# Mutating a minibinder against a bacterial HTH tetR-type domain-containing protein

Target sequence: MTTITPHTRDRLLDSAERLFAENGVNATSLRHITNDAEANLASVNYHFGSKEELFRQVFARRIGPINEERLRLLDTCEAQSTPSLECVLEAFLAPTLRLRSDPEQGGEYFMCLMGRLFSEPTEWKTMLMEEFNEIFQRFGTALQMALPEHAPGDLTWHLFFTIGAMAHLMTAGDLLKTFTQDRCDPADVEGTLRRLIDFSAAGFRGASRGESP

Starting binder sequence: GLSPKEQAKIIYGKQISGDPDDKAEARVLTLEFLKNHREEMWKIFAEVEREWARSSGSSSASR

The structures here were computed rather than measured, so every effect on binding is a prediction.

## Helix 2 and the target's P148 loop

Round 1 put K23L and L31Y into the binder, and the predicted verdict was impaired binding. In helix 2, K23 had only grazed the target's E149, while L31 lay against its P148. The variant could not be placed reliably, so there were no new contacts to explain the loss. The starting design remained the parent sequence, the best so far and the base for further mutations.

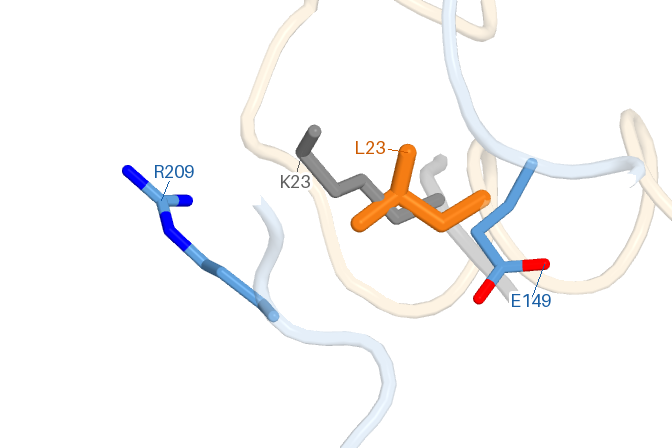
K23L near the target's E149 and R209, with the old side chain gray, the new one orange and target residues blue. In every panel, a dashed line is a polar contact in that particular model; a bond that most other predictions lack is treated as absent in the text.

Round 2 evaluated A24L with R27Q, giving a binder predicted to be far looser than the parent sequence. A24 had no steady partner, but R27 rested on the target's P148 and formed a salt bridge with E149. Neutral glutamine cannot preserve that charge pairing, a plausible cost, although the variant's position was too uncertain to confirm it.

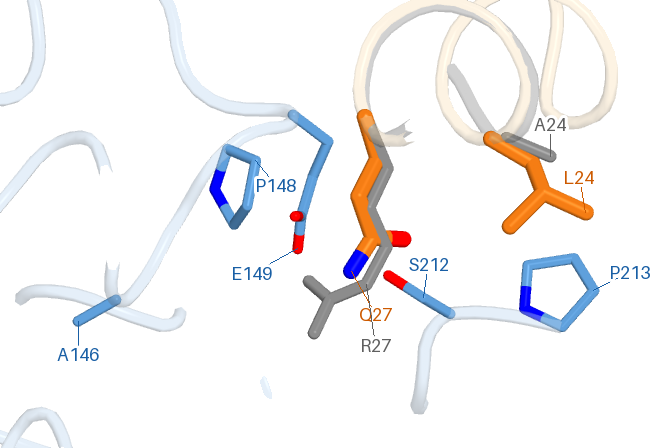
R27Q and A24L overlaid on the parent pose, near target P148, E149 and S212.

In round 3, I16V with L34P amounted to a large predicted setback, with no dependable binding geometry. I16, in helix 1, had just brushed the target's A151, whereas L34 lay across its Q144 and M145. Proline lacks the amide hydrogen a helix needs, so it may have distorted helix 2 while also removing leucine's packing.

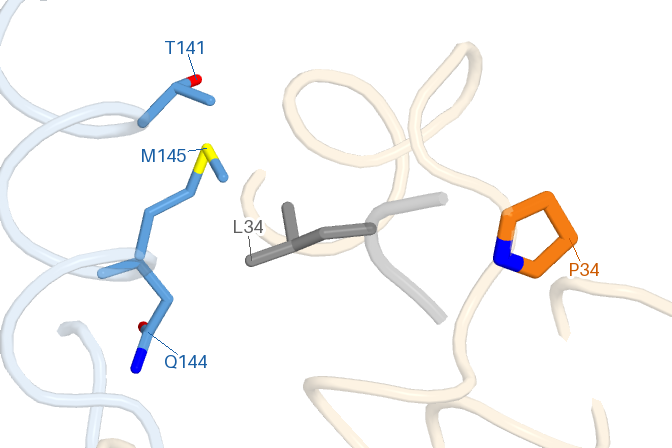
L34P overlaid on the parent pose, beside target T141, Q144 and M145.

## Helix 3 and the target's Q144 and P152

Against the parent sequence, round 4's R27Q and M41I were predicted to bind far worse. The model again found no settled arrangement. Besides giving up the charge at binder position 27, this pair replaced the flexible methionine touching the target's Q144 with a stiffer, beta-branched residue. R27Q had now appeared in two large losses, but never alone.

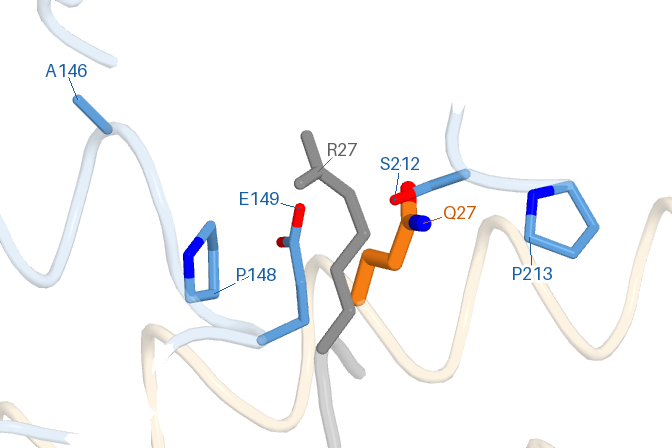
R27Q overlaid on the parent pose, with target A146, P148 and E149.

Round 5 combined K23R, R38F and F45W, which proved very harmful to predicted binding. K23 had been peripheral, but in helix 3, R38 made a salt bridge with the target's E78 and F45 sat against its P152. Losing the charge or crowding the proline with a larger ring could have mattered; without a reliable complex, I could not separate them.

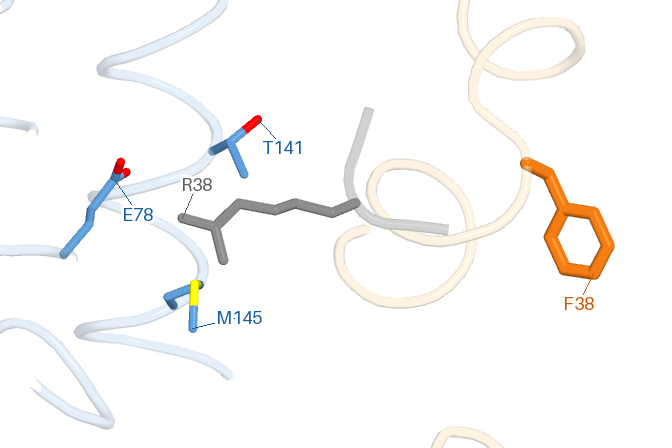
R38F overlaid on the parent pose, near target E78, T141 and M145.

## The target's backbone at P148 and H150

Round 6 brought Q15T and L31F, and the computed verdict was a badly impaired binder with no clear placement. From helix 1, Q15 had hydrogen-bonded to the backbone of the target's P148 and H150 while nestling against E149, H150 and A151. Threonine is probably too short to reproduce those bonds, though the added bulk at binder position 31, beside target P148, may also have contributed.

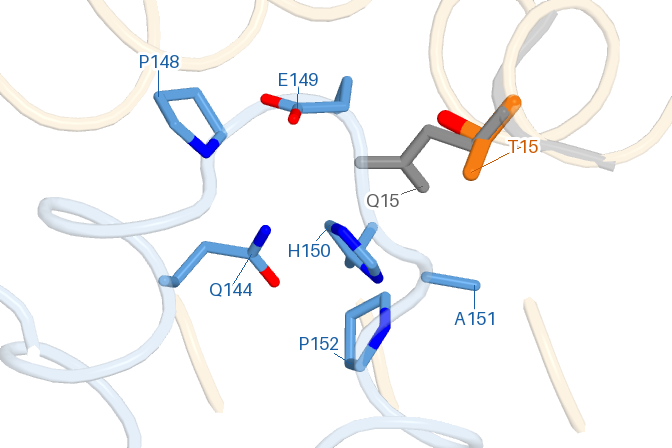
Q15T overlaid on the parent pose, with target Q144 and P148 through P152.

Round 7 tested K23D with T30Y, and the expected binding was much looser than that of the parent sequence. T30 had touched the target's Q144 and P148 and hydrogen-bonded to the P148 backbone. Tyrosine carries its hydroxyl much farther out, and aspartate brought a negative charge near the target's E149. Both were reasonable suspects, but the variant yielded no trustworthy contacts.

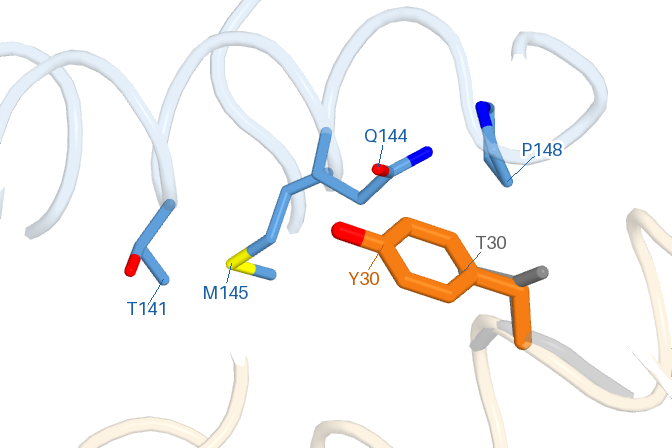
T30Y overlaid on the parent pose, beside target Q144, M145 and P148.

## The target helix from Q137 to M145

Round 8, L34Y with M41L, came out as a large predicted improvement and became the parent sequence. Where L34 had touched the target's Q144 and M145, Y34 lay against T141 and M145, and L41 kept methionine's contact with Q144. Elsewhere, the binder's Y12 gained target P152, L31 gained M145 and W42 gained Q137, while T30 let go of Q144.

I took this as a modest reseating of the binder. A broad tyrosine ring suits the methyl group of threonine and the sulfur-containing chain of methionine, and leucine is a less flexible filler than methionine. The round did not divide the credit between the two mutations.

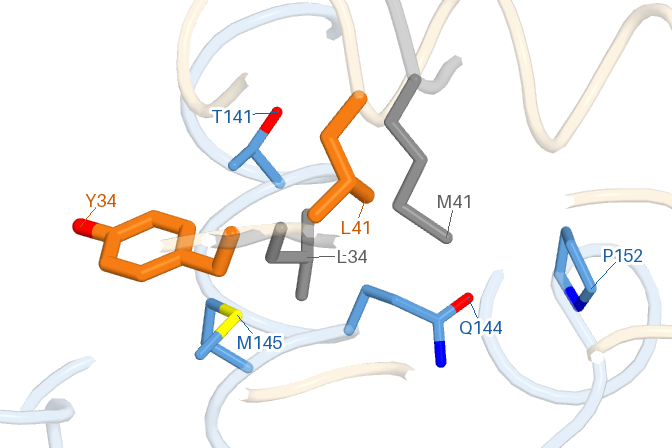
L34Y and M41L with target T141, Q144, M145 and P152.

Compared with that parent sequence, round 9's E39K, A46V and S62A were predicted to bind better, and all three were carried forward. Binder positions 39 and 62 had no steady target contact before or after, and V46 only brushed the target's P152, which alanine had not steadily reached. These contacts did little to explain the gain. Altered charge or helix stability was possible, but neither was demonstrated.

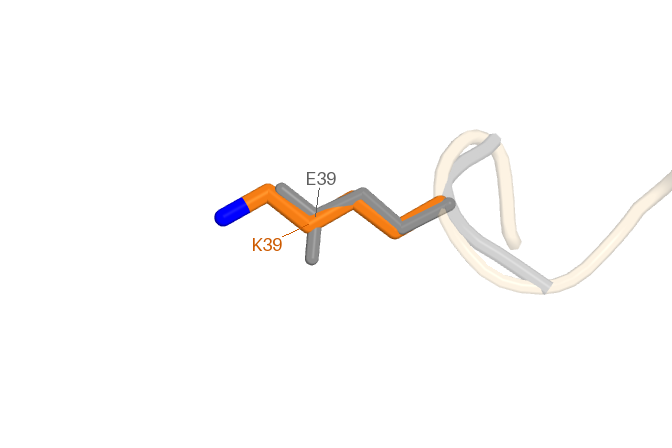
E39K, with no target residue close enough to be drawn.

## The rim around the target's E149, T82 and M145

In round 10, K23L, R27K and R38P were together inconsequential for predicted binding, and the parent sequence stayed. L23 settled against the target's E149, where lysine had only skimmed E149 and S208. K27 kept arginine's contact with P148, and P38, like R38, merely grazed T141. Neither arginine still made its original salt bridge in this parent, which may explain the tolerance. Proline also tends to be easier to accommodate near the start of a helix, where position 38 sat.

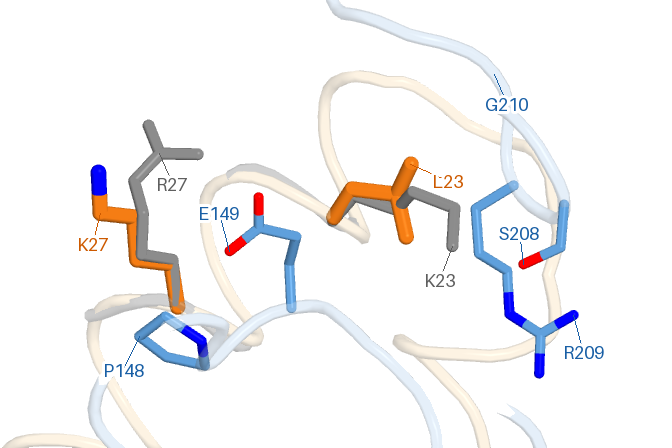
R27K and K23L near target P148, E149 and S208.

For round 11's L31Y and K43S, the predicted verdict was an equivalent binder, so neither was kept. Y31 retained leucine's contacts with the target's M145 and P148 and extended to T82, while S43 made a faint new contact with Q137. Touching more surface brought no evident benefit. K23L and L31Y, costly together in round 1, had now each been tolerated with other partners in a later background.

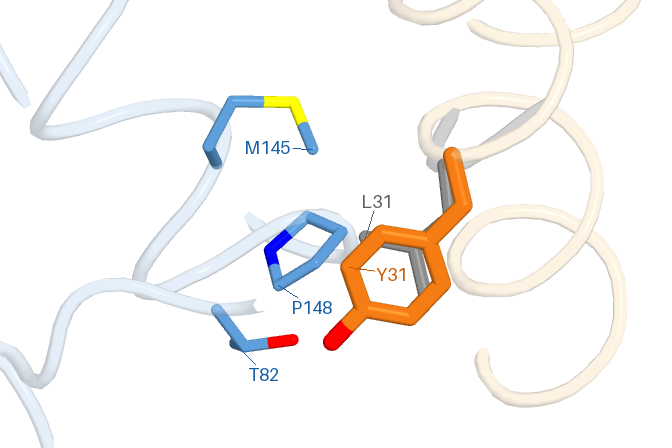
L31Y with target T82, M145 and P148.

Round 12 evaluated Y34L, A61D and R63E, producing a binder modelled as far looser than the parent sequence. L34 still touched the target's M145 but lacked tyrosine's contact with T141. The binder's L31 also lost M145, while R38 picked it up. Positions 61 and 63 had no steady contacts in either form, so the reversion was the likeliest cause, consistent with round 8. The more negative tail could not be ruled out, however.

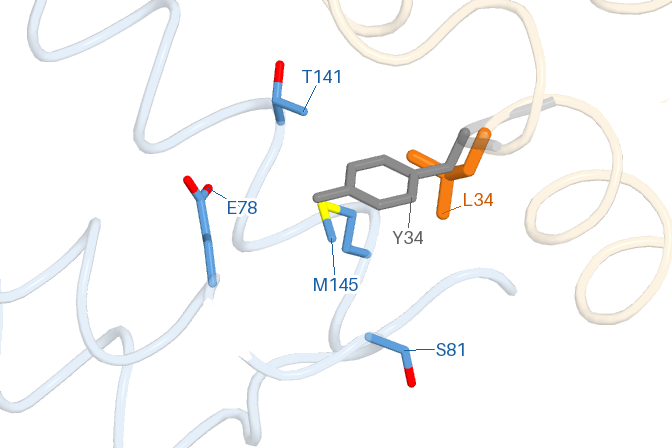
Y34L with target E78, S81, T141 and M145.

Round 13 made K23R, A26L and R27L, a severe predicted setback that left the binder without a convincing position. K23 had lightly touched the target's E149 and S208, A26 had skimmed P148 and E149, and R27 had rested on P148. Leucine at 26 may have crowded the loop. At 27, only lysine had appeared in a tolerated variant, hinting that a long, basic side chain suited the site even without a steady salt bridge.

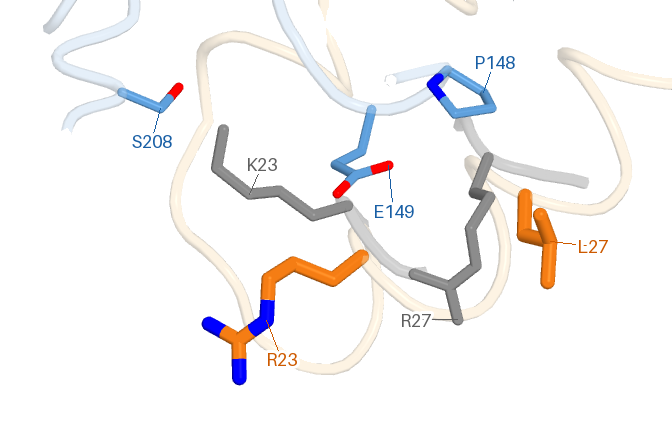
R27L and K23R overlaid on the parent pose, near target P148, E149 and S208.

Relative to the parent sequence, round 14's K23I and L31I were expected to bind about equally well and were not adopted. I23 made fuller contact with the target's E149 than lysine had, and I31 preserved leucine's contacts with M145 and P148. Both binder positions apparently allowed some variation in nonpolar shape.

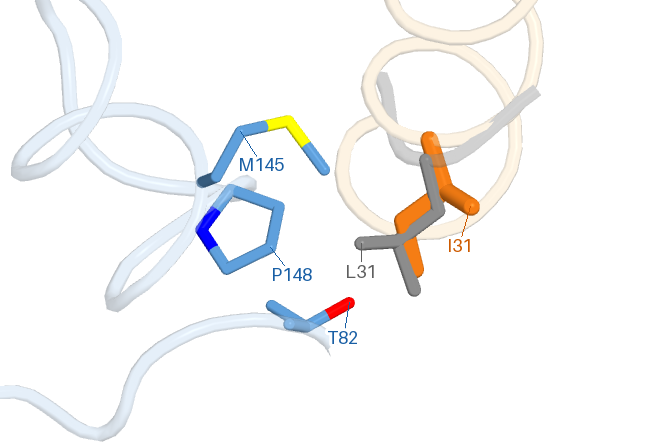
L31I beside target T82, M145 and P148.

## Helices 1 and 2 along the target's loops

Round 15 paired I16V with T30Q and was strongly detrimental to computed binding, leaving no credible complex. In this parent, I16 lay against the target's G210, and T30 both touched P148 and hydrogen-bonded to its backbone. Valine shortened the first side chain and glutamine lengthened the second. Glutamine can donate a hydrogen bond too, so if position 30 was responsible, geometry probably mattered more than polarity.

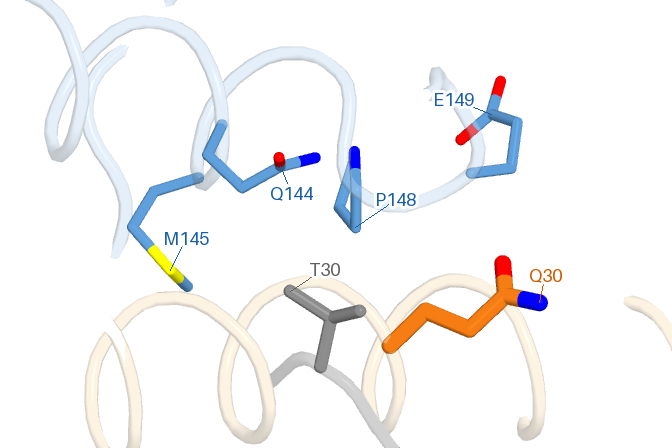
T30Q overlaid on the parent pose, with target Q144, M145, P148 and E149.

Round 16 combined R27K, L31Y and K43S, and the predicted verdict was an equivalent binder, leaving the parent sequence in place. K27 held arginine's contact with the target's P148, Y31 added T82 to M145 and P148, and S43 newly grazed Q137. This was round 11 plus R27K, and the similar result supported lysine as an adequate substitute.

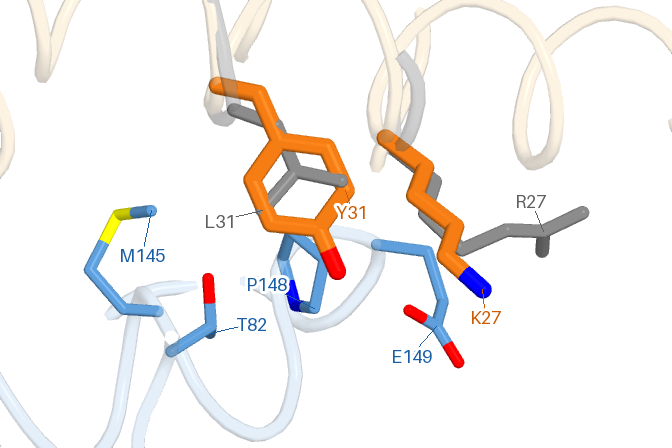
L31Y and R27K with target T82, M145, P148 and E149.

Round 17 examined Q15W, T30M and L31R, giving a binder predicted to be much looser than the parent sequence. Its placement was unresolved. The mutations removed the glutamine and threonine that bonded to the target's backbone at P148 and H150, and put a charge where leucine had met nonpolar M145 and P148. Any of these could have contributed.

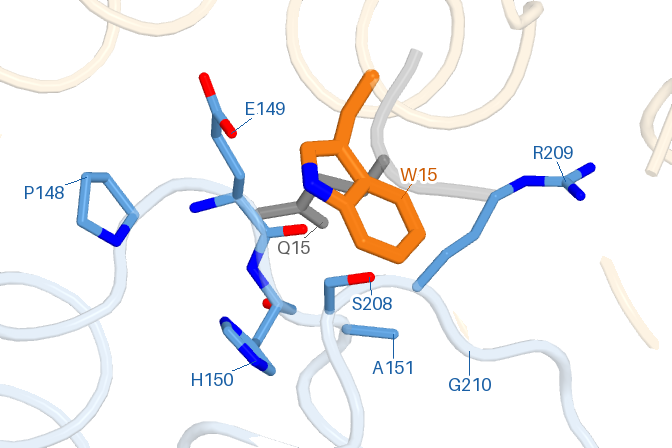
Q15W near target P148 through A151 and S208 through G210.

Round 18, with I16G, L31F and Y34K, was a major predicted setback, and no reliable arrangement emerged. Glycine removed the side chain touching the target's G210 and may have loosened helix 1, while lysine replaced the ring lying on T141 and M145. Phenylalanine at 31, beside target M145 and P148, was a weaker suspect, since the larger tyrosine had been accommodated there.

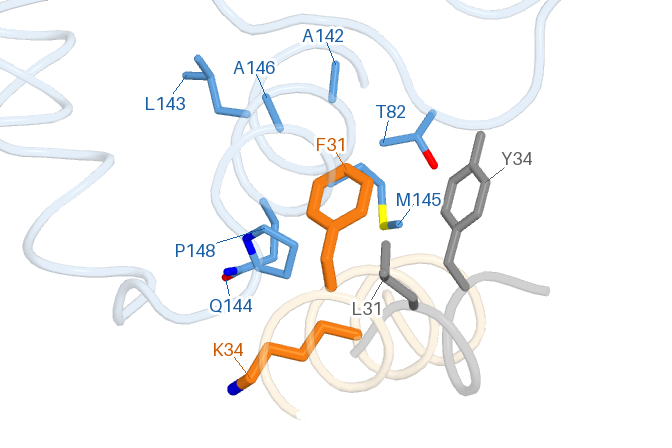
Y34K and L31F overlaid on the parent pose, near target T82, Q144, M145 and P148.

## What the target asks of a binder

The best design came from round 9 and carried L34Y, E39K, M41L, A46V and S62A. It was predicted to bind far better than the start, with a confidently modelled interface.

Final binder sequence: GLSPKEQAKIIYGKQISGDPDDKAEARVLTLEFYKNHRKELWKIFVEVEREWARSSGSSSAAR

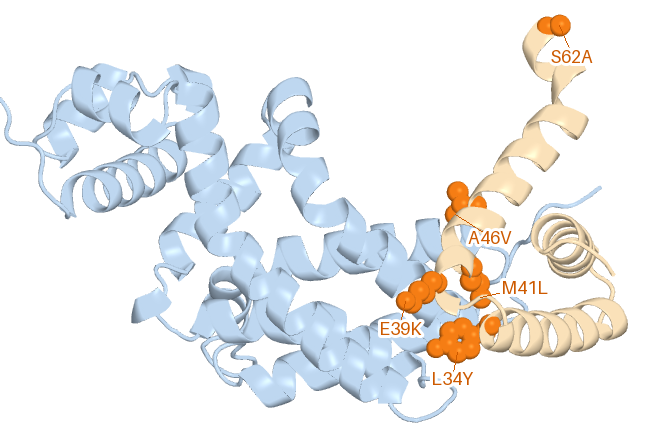
The final complex, with the target pale blue, the binder pale orange and side chains that differ from the start as orange spheres.

The predictions favored a binder that covers the target's Q137 to M145 helix and bonds to the backbone of the following loop. Binder Q15 and T30 supplied those hydrogen bonds at P148 and H150, and E49 supplied another at G153. The favored packing used tyrosine at binder position 34 against target T141 and M145, with leucine at 41 against Q144. The binder's aromatic Y12, W42 and F45 gathered around target P152, with W42 also spanning Q137, G140, T141, Q144 and L155, though their individual importance was never isolated.

At the edges, the models favored keeping isoleucine at binder position 16, arginine or lysine at 27, and leucine, isoleucine or tyrosine at 31. Positions 23 and 43 tolerated some changes without a predicted gain.

The predictions argued against replacing Q15 or T30, shrinking I16, removing the positive charge at 27, or exchanging Y34 for a nonaromatic residue. Because every round changed several residues at once, these remain inferences from combinations of mutations.